The target was PTS ascorbate transporter subunit IIB, from bacteria: MKILTVCGLGMGSSLILKMNVEAVLKQHGIQASVEHMDVSSAASANADVVITNAELVDNLKHLSCPVVVVNNYIDNAEITAALTQAKILPAGEPS

The starting antibody Fv, numbered sequentially along each chain, was: VH: QVQLVQSGAEVKKPGSSVKVSCKASGGLYKYLNISWVRQAPGQGLEWMGGIIVIVGEANYAQKFQGRVTITADESSAYMELSSLRSEDTAVYYCATFFLYTSKYALEYWGQGTLVTVSS VL: DIQMTQSPSTLSASVGDRVTITCRASQNIIFFLAWYQQKPGKAPNLLIYKASTLQTGVPSRFSGSGSGTEFTLTISSLQPDDLATYYCQQDSEIRTFGQGTKVEVK

All structures and binding outcomes here were computed, not measured.

The first mutant carried heavy N33->S, at a CDR-H1 residue that only grazed target M11. No change in binding was predicted, and the starting design remained the reference. Serine made no lasting contact, suggesting that the asparagine had contributed little.

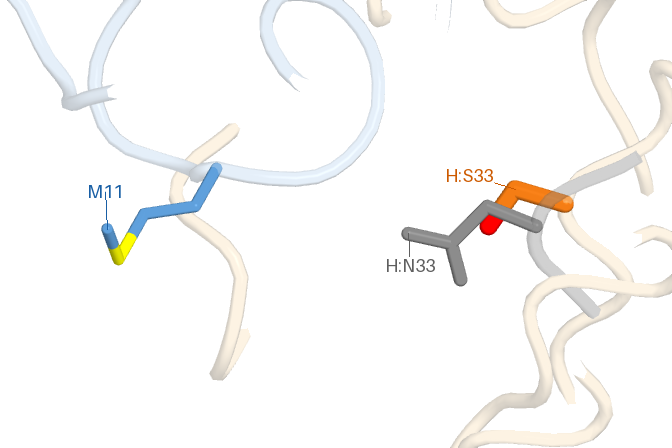
Heavy N33->S near target M11, with the old side chain gray, the new one orange and target residues blue. Throughout, dashed lines are the polar contacts of just the one model drawn; the text follows the consensus of the predictions, so the two can differ.

Heavy Y100->K replaced a CDR-H3 ring that rested on target I74. The mutant was level with the reference in silico and was not kept. Lysine only brushed target S13, whose hydrogen bond with heavy L99 gave way to one with heavy Y104, perhaps an even trade.

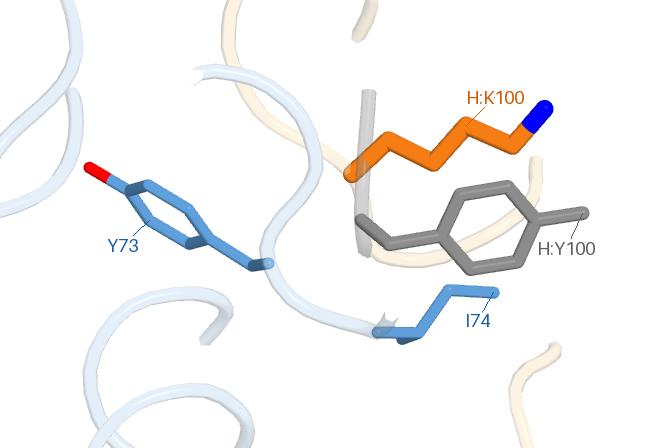
Heavy Y100->K with target Y73 and I74.

Heavy Y31->F removed the hydroxyl from a CDR-H1 ring lying against target I16 and I74. This was expected to hurt, and the tyrosine stayed. The complex could not be modelled reliably, so the contacts offered no explanation.

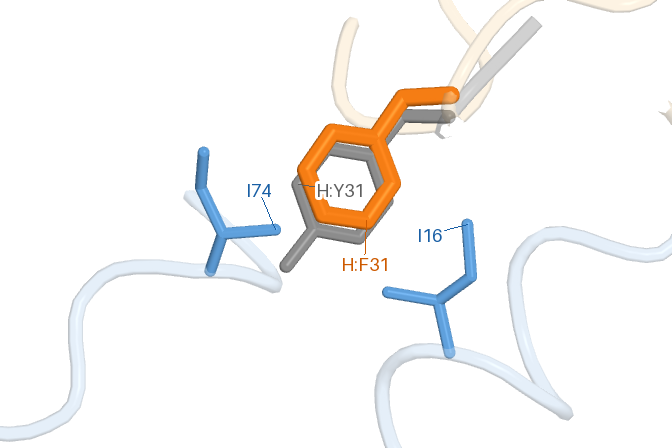
Heavy Y31->F with target I16 and I74.

Light F32->Q put an amide in place of a CDR-L1 ring that touched target G8, L9, V39 and L56. The mutant outperformed the reference in silico and replaced it. Glutamine gave up V39 and L56 but hydrogen-bonded to the L9 backbone, while heavy Y100 gained a backbone bond with target Y73. These polar contacts may have outweighed the lost packing.

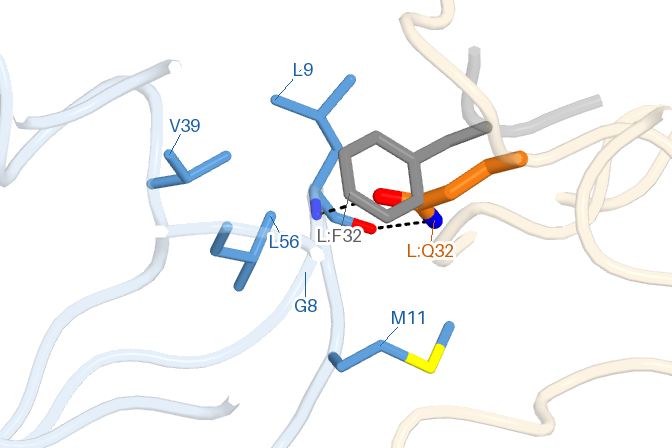
Light F32->Q with target G8, L9, V39 and L56.

Light I30->F and Q32->F came together, at residues that both touched target L9, the glutamine also bonding to its backbone. The pair was inferior by the score and was dropped. Light F30 met target L9 and S40, and light F32 regained V39 and L56. Losing the glutamine's bond was a plausible cost, though neither substitution was isolated here.

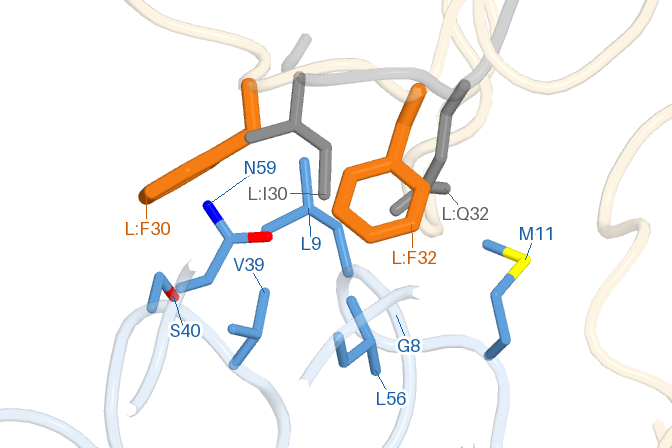
Light I30->F and Q32->F with target L9, V39, S40 and L56.

Heavy F97->R exchanged a CDR-H3 ring lying on target M11 for a charged side chain. By the model, this mutant was less likely to bind, and the reference stood. Arginine hardly reached M11, probably surrendering hydrophobic contact without finding a polar partner in this loop.

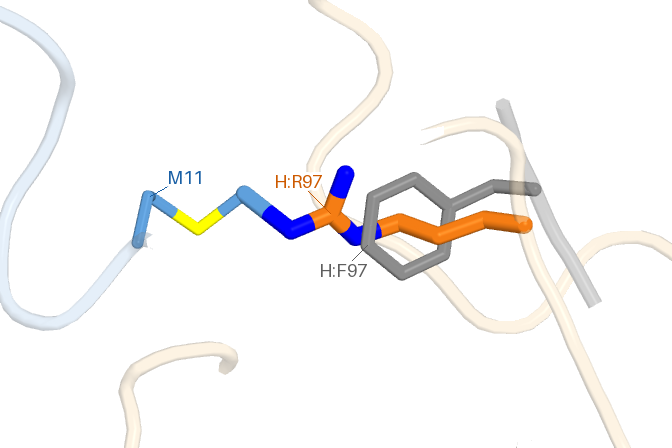
Heavy F97->R with target M11.

One mutant combined heavy L28->F and Y31->S with light N28->W and I29->D. Heavy Y31 had covered target I16 and I74, heavy L28 had skimmed I74, and both light residues had skimmed target L9. The set was predicted to impair binding severely and was discarded. No dependable structure emerged. Serine and aspartate seemed poor matches for those hydrophobic surfaces, but blame could not be assigned.

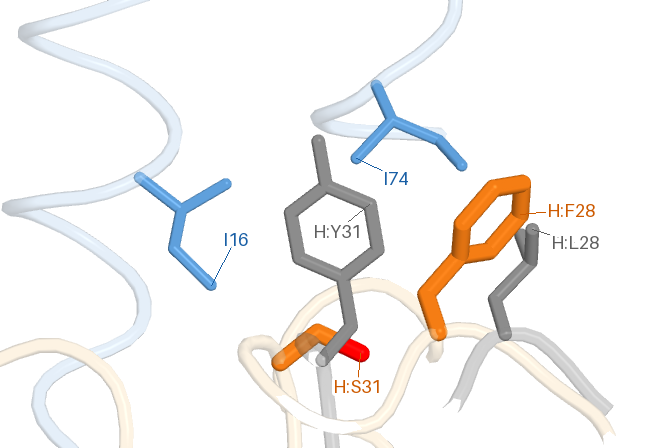
Heavy Y31->S and L28->F with target I16 and I74.

Heavy F97->R, F98->P and T101->Y were joined by light Q32->F. Heavy F97 had lain on target M11, heavy F98 had no stable contact, heavy T101 grazed target N71, and light Q32 held target G8 and L9. The combination was superior by the score and became the reference. Heavy R97 now hydrogen-bonded to target S13, heavy P98 stayed clear, heavy Y101 made only faint contacts, and light F32 covered target G8, L9 and L56. Since arginine alone had hurt, its new neighbors may have repositioned CDR-H3, though no single substitution could be credited.

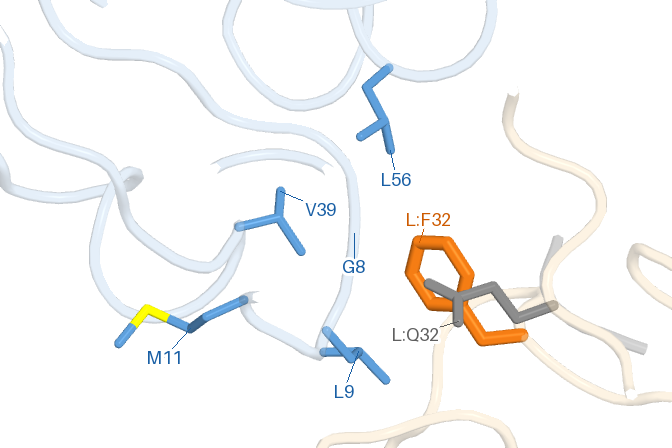
Light Q32->F with target G8, L9, V39 and L56.

Heavy L99->P altered a CDR-H3 residue that nestled against target G12, S13 and I16 and bonded to S13 through its backbone. The mutant underperformed badly in silico, so leucine was retained. The model found no trustworthy placement. Proline lacks a backbone NH and restricts the loop, so it probably disrupted both the bond and the packing.

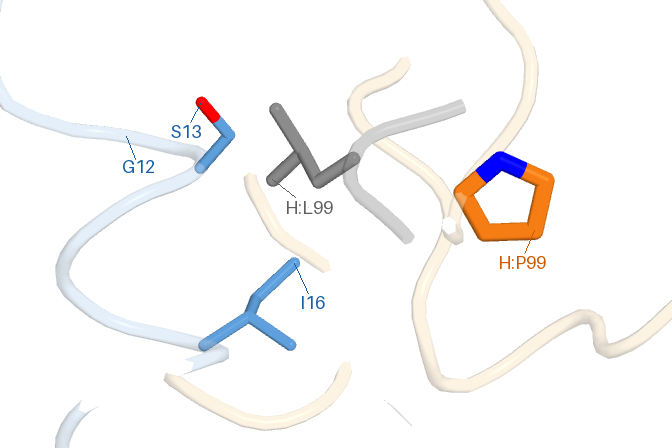
Heavy L99->P with target G12, S13 and I16.

Heavy Y31->F, Y101->L and S102->P were paired with light D91->T. Heavy Y31 had touched target I16 and I74, and heavy S102 had hydrogen-bonded to target N53 and Y73. Heavy Y101 lay loosely by target S13, N71 and Y73, and light D91 by target L9. The set was expected to hurt greatly and was not adopted. Heavy F31 kept both contacts, and heavy L101 and light T91 stayed marginal. Heavy P102 merely leaned on target N53, making the lost serine bonds a possible cause.

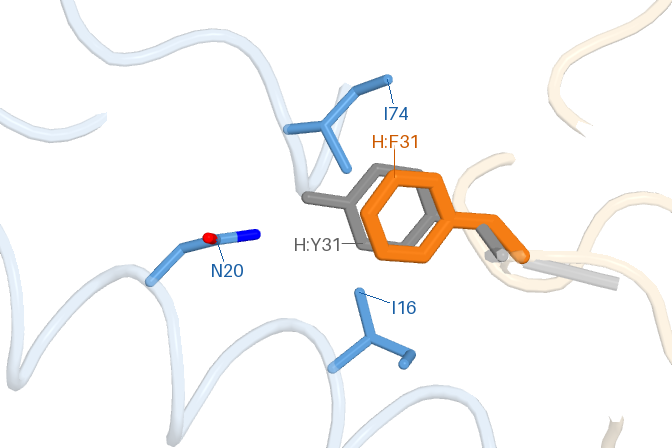
Heavy Y31->F with target I16, N20 and I74.

Light I30->T changed a CDR-L1 residue just within reach of target V39 and N59. It was predicted to impair binding, leaving the reference unchanged. Threonine kept only a faint contact with N59, and was probably too small and polar to engage the valine.

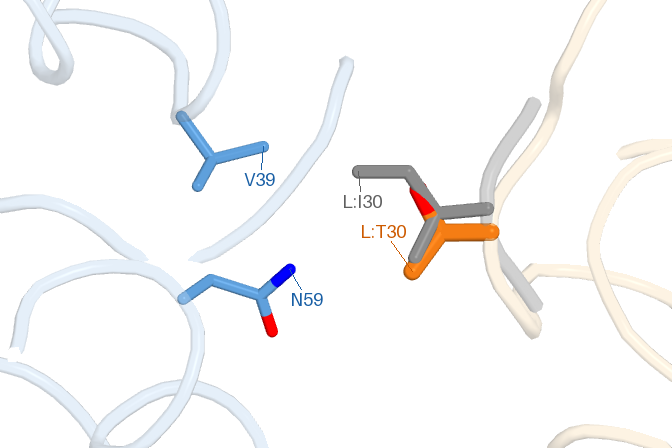
Light I30->T with target V39 and N59.

Light I30->F replaced the same isoleucine at the edge of target V39 and N59. This mutant was more likely to bind, by the model, and became the reference. The ring settled against target L9, V39 and N59, and light F32 also reached V39. A larger hydrophobic side chain apparently filled space left open by isoleucine. The earlier setback with this substitution had involved a different CDR-H3 and the loss of light Q32.

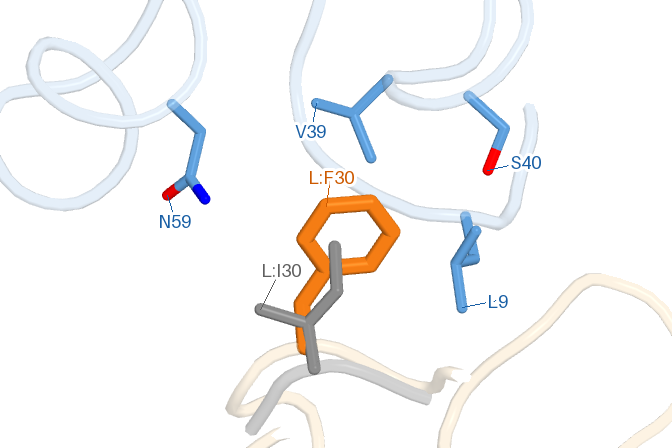
Light I30->F with target L9, V39, S40 and N59.

Light F32->Y added a hydroxyl to the ring contacting target G8, L9, V39 and L56. The mutant was far inferior by the score and was set aside. Tyrosine lost V39 and L56, and the hydrogen bonds of CDR-H3 rearranged. Glutamine had shed the same contacts while gaining a backbone bond, whereas the longer, rigid tyrosine made no such bond and may have crowded the site.

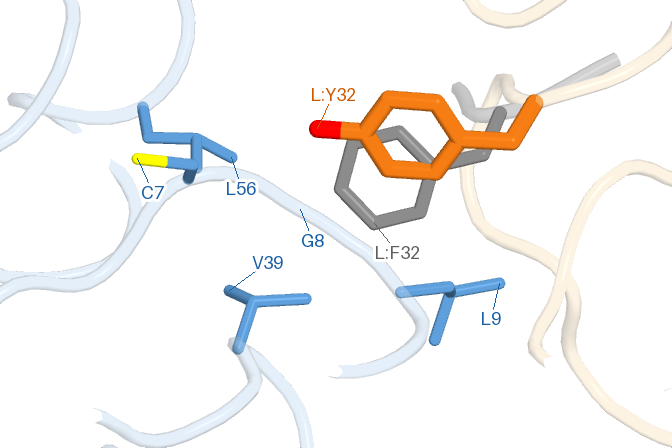
Light F32->Y with target G8, L9, V39 and L56.

Heavy Y101->T, Y104->E and E107->Q accompanied light F30->I. Heavy Y101 had brushed target S13, N71 and Y73, heavy Y104 had bonded to target N53 and the C7 backbone, and heavy E107 had no persistent contact. Light F30 had covered target L9, V39 and N59. The mutant underperformed in silico, and the reference held. Heavy T101 and Q107 changed little directly, heavy E104 lost both bonds, and light I30 kept only V39. Undoing the earlier gain at light 30 could have explained part of the decline.

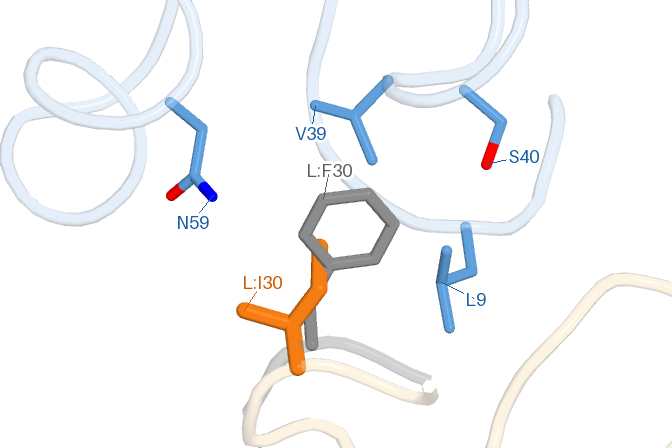
Light F30->I with target L9, V39, S40 and N59.

Heavy I54->F enlarged a CDR-H2 residue in slight contact with target I16 and M19. A large loss of binding was predicted, and isoleucine stayed. The ring pressed against both residues, but heavy V55 came off target L15. The extra bulk may have displaced the loop, although the contacts did not account for so large an effect.

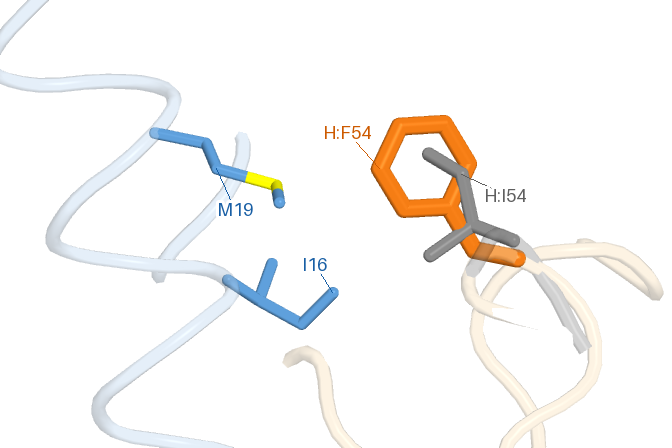
Heavy I54->F with target I16 and M19.

Heavy Y31->W and Y104->E changed the ring over target I16 and I74 and the one bonded to target C7 and N53. Together they were predicted to improve binding, giving a new reference. Tryptophan kept both contacts, while glutamate only grazed C7. Heavy S102 traded its bond with target Y73 for one with E55, and light F30 reached target S40. The broader indole may have covered the isoleucines better, but neither substitution was tested alone.

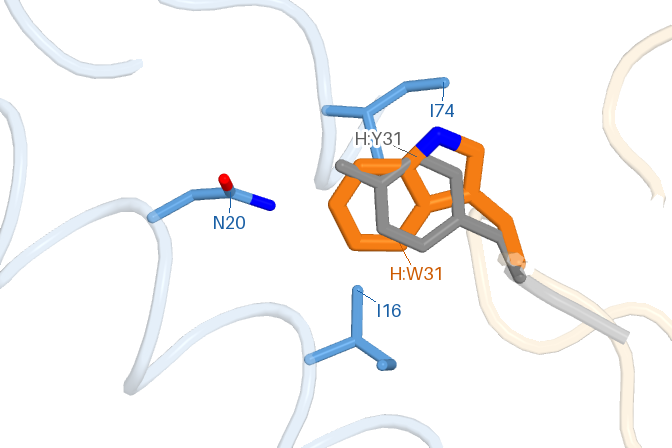
Heavy Y31->W with target I16, N20 and I74.

Heavy W31->M, V55->W and S102->V were combined with light F30->V. Heavy W31 had touched target I16 and I74, heavy V55 had touched target M19, and heavy S102 had bonded to target E55. Light F30 had spanned target L9, V39, S40 and N59. By the model, the mutant was much less likely to bind, and it was rejected. Its placement was too uncertain to interpret, but removing two rings and a hydroxyl while adding bulk to CDR-H2 offered several possible causes.

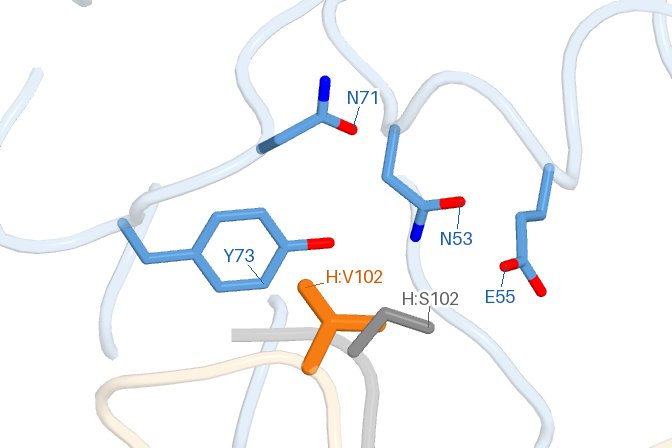
Heavy S102->V with target N53, E55, N71 and Y73.

Heavy I52->D and P98->A came with light F31->I and F32->Y. Heavy I52 had skirted target G12, L15 and I16, and heavy P98 had skirted target S13. Light F31 had rested on target E55 and L56, and light F32 on target G8, L9 and L56. The set was expected to hurt severely and was not carried forward. No credible complex was obtained. The tyrosine had already been costly alone, and aspartate probably put charge beside a hydrophobic surface.

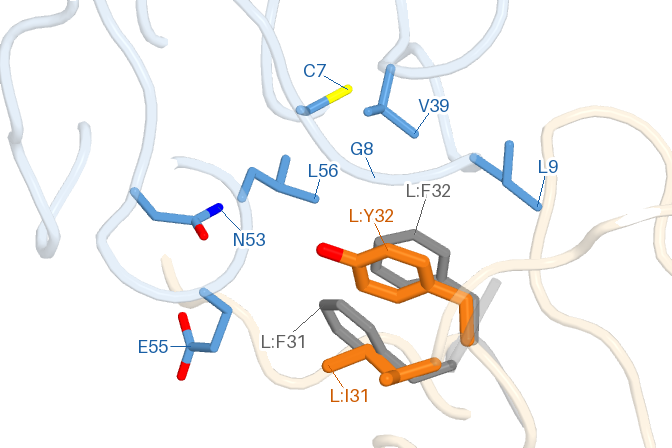
Light F31->I and F32->Y with target G8, L9, E55 and L56.

The best design was therefore the reference reached with heavy Y31->W and Y104->E, which also carried heavy F97->R, F98->P and T101->Y and light I30->F. It far outperformed the start in silico, with a confidently modelled interface. Its sequence was: VH: QVQLVQSGAEVKKPGSSVKVSCKASGGLYKWLNISWVRQAPGQGLEWMGGIIVIVGEANYAQKFQGRVTITADESSAYMELSSLRSEDTAVYYCATRPLYYSKEALEYWGQGTLVTVSS VL: DIQMTQSPSTLSASVGDRVTITCRASQNIFFFLAWYQQKPGKAPNLLIYKASTLQTGVPSRFSGSGSGTEFTLTISSLQPDDLATYYCQQDSEIRTFGQGTKVEVK

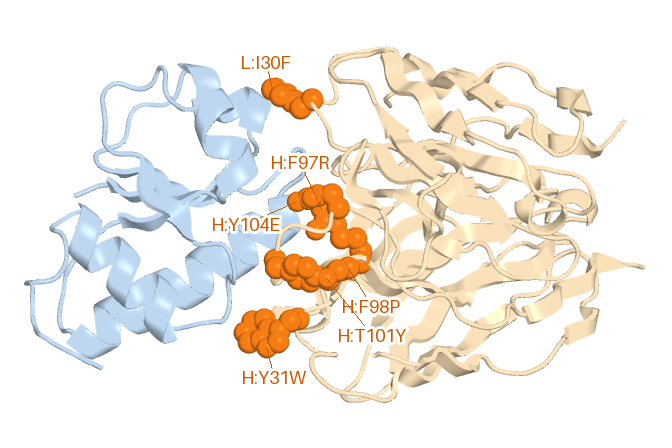
The final complex, with the target pale blue, the binder pale orange and side chains that differ from the start as orange spheres.

The predictions favored hydrophobic cover for two parts of the target. Target L9, V39 and L56 were served by phenylalanines at light 30, 31 and 32, with glutamine an alternative at light 32 in the original CDR-H3 setting. Target I16 and I74 suited tyrosine or tryptophan at heavy 31, while heavy I54 and V55 met target M19 with compact aliphatic side chains. Heavy L99 supplied both packing and a backbone bond at target S13. The other polar anchors were heavy R97 to target S13, favored only alongside other substitutions, the heavy Y100 backbone to target Y73, and heavy S102 and light K50 to target E55.

The predictions argued against proline at heavy 99, phenylalanine at heavy 31 or 54, tyrosine at light 32 and small side chains at light 30. Replacing heavy S102 was also disfavored, though only within larger sets of substitutions.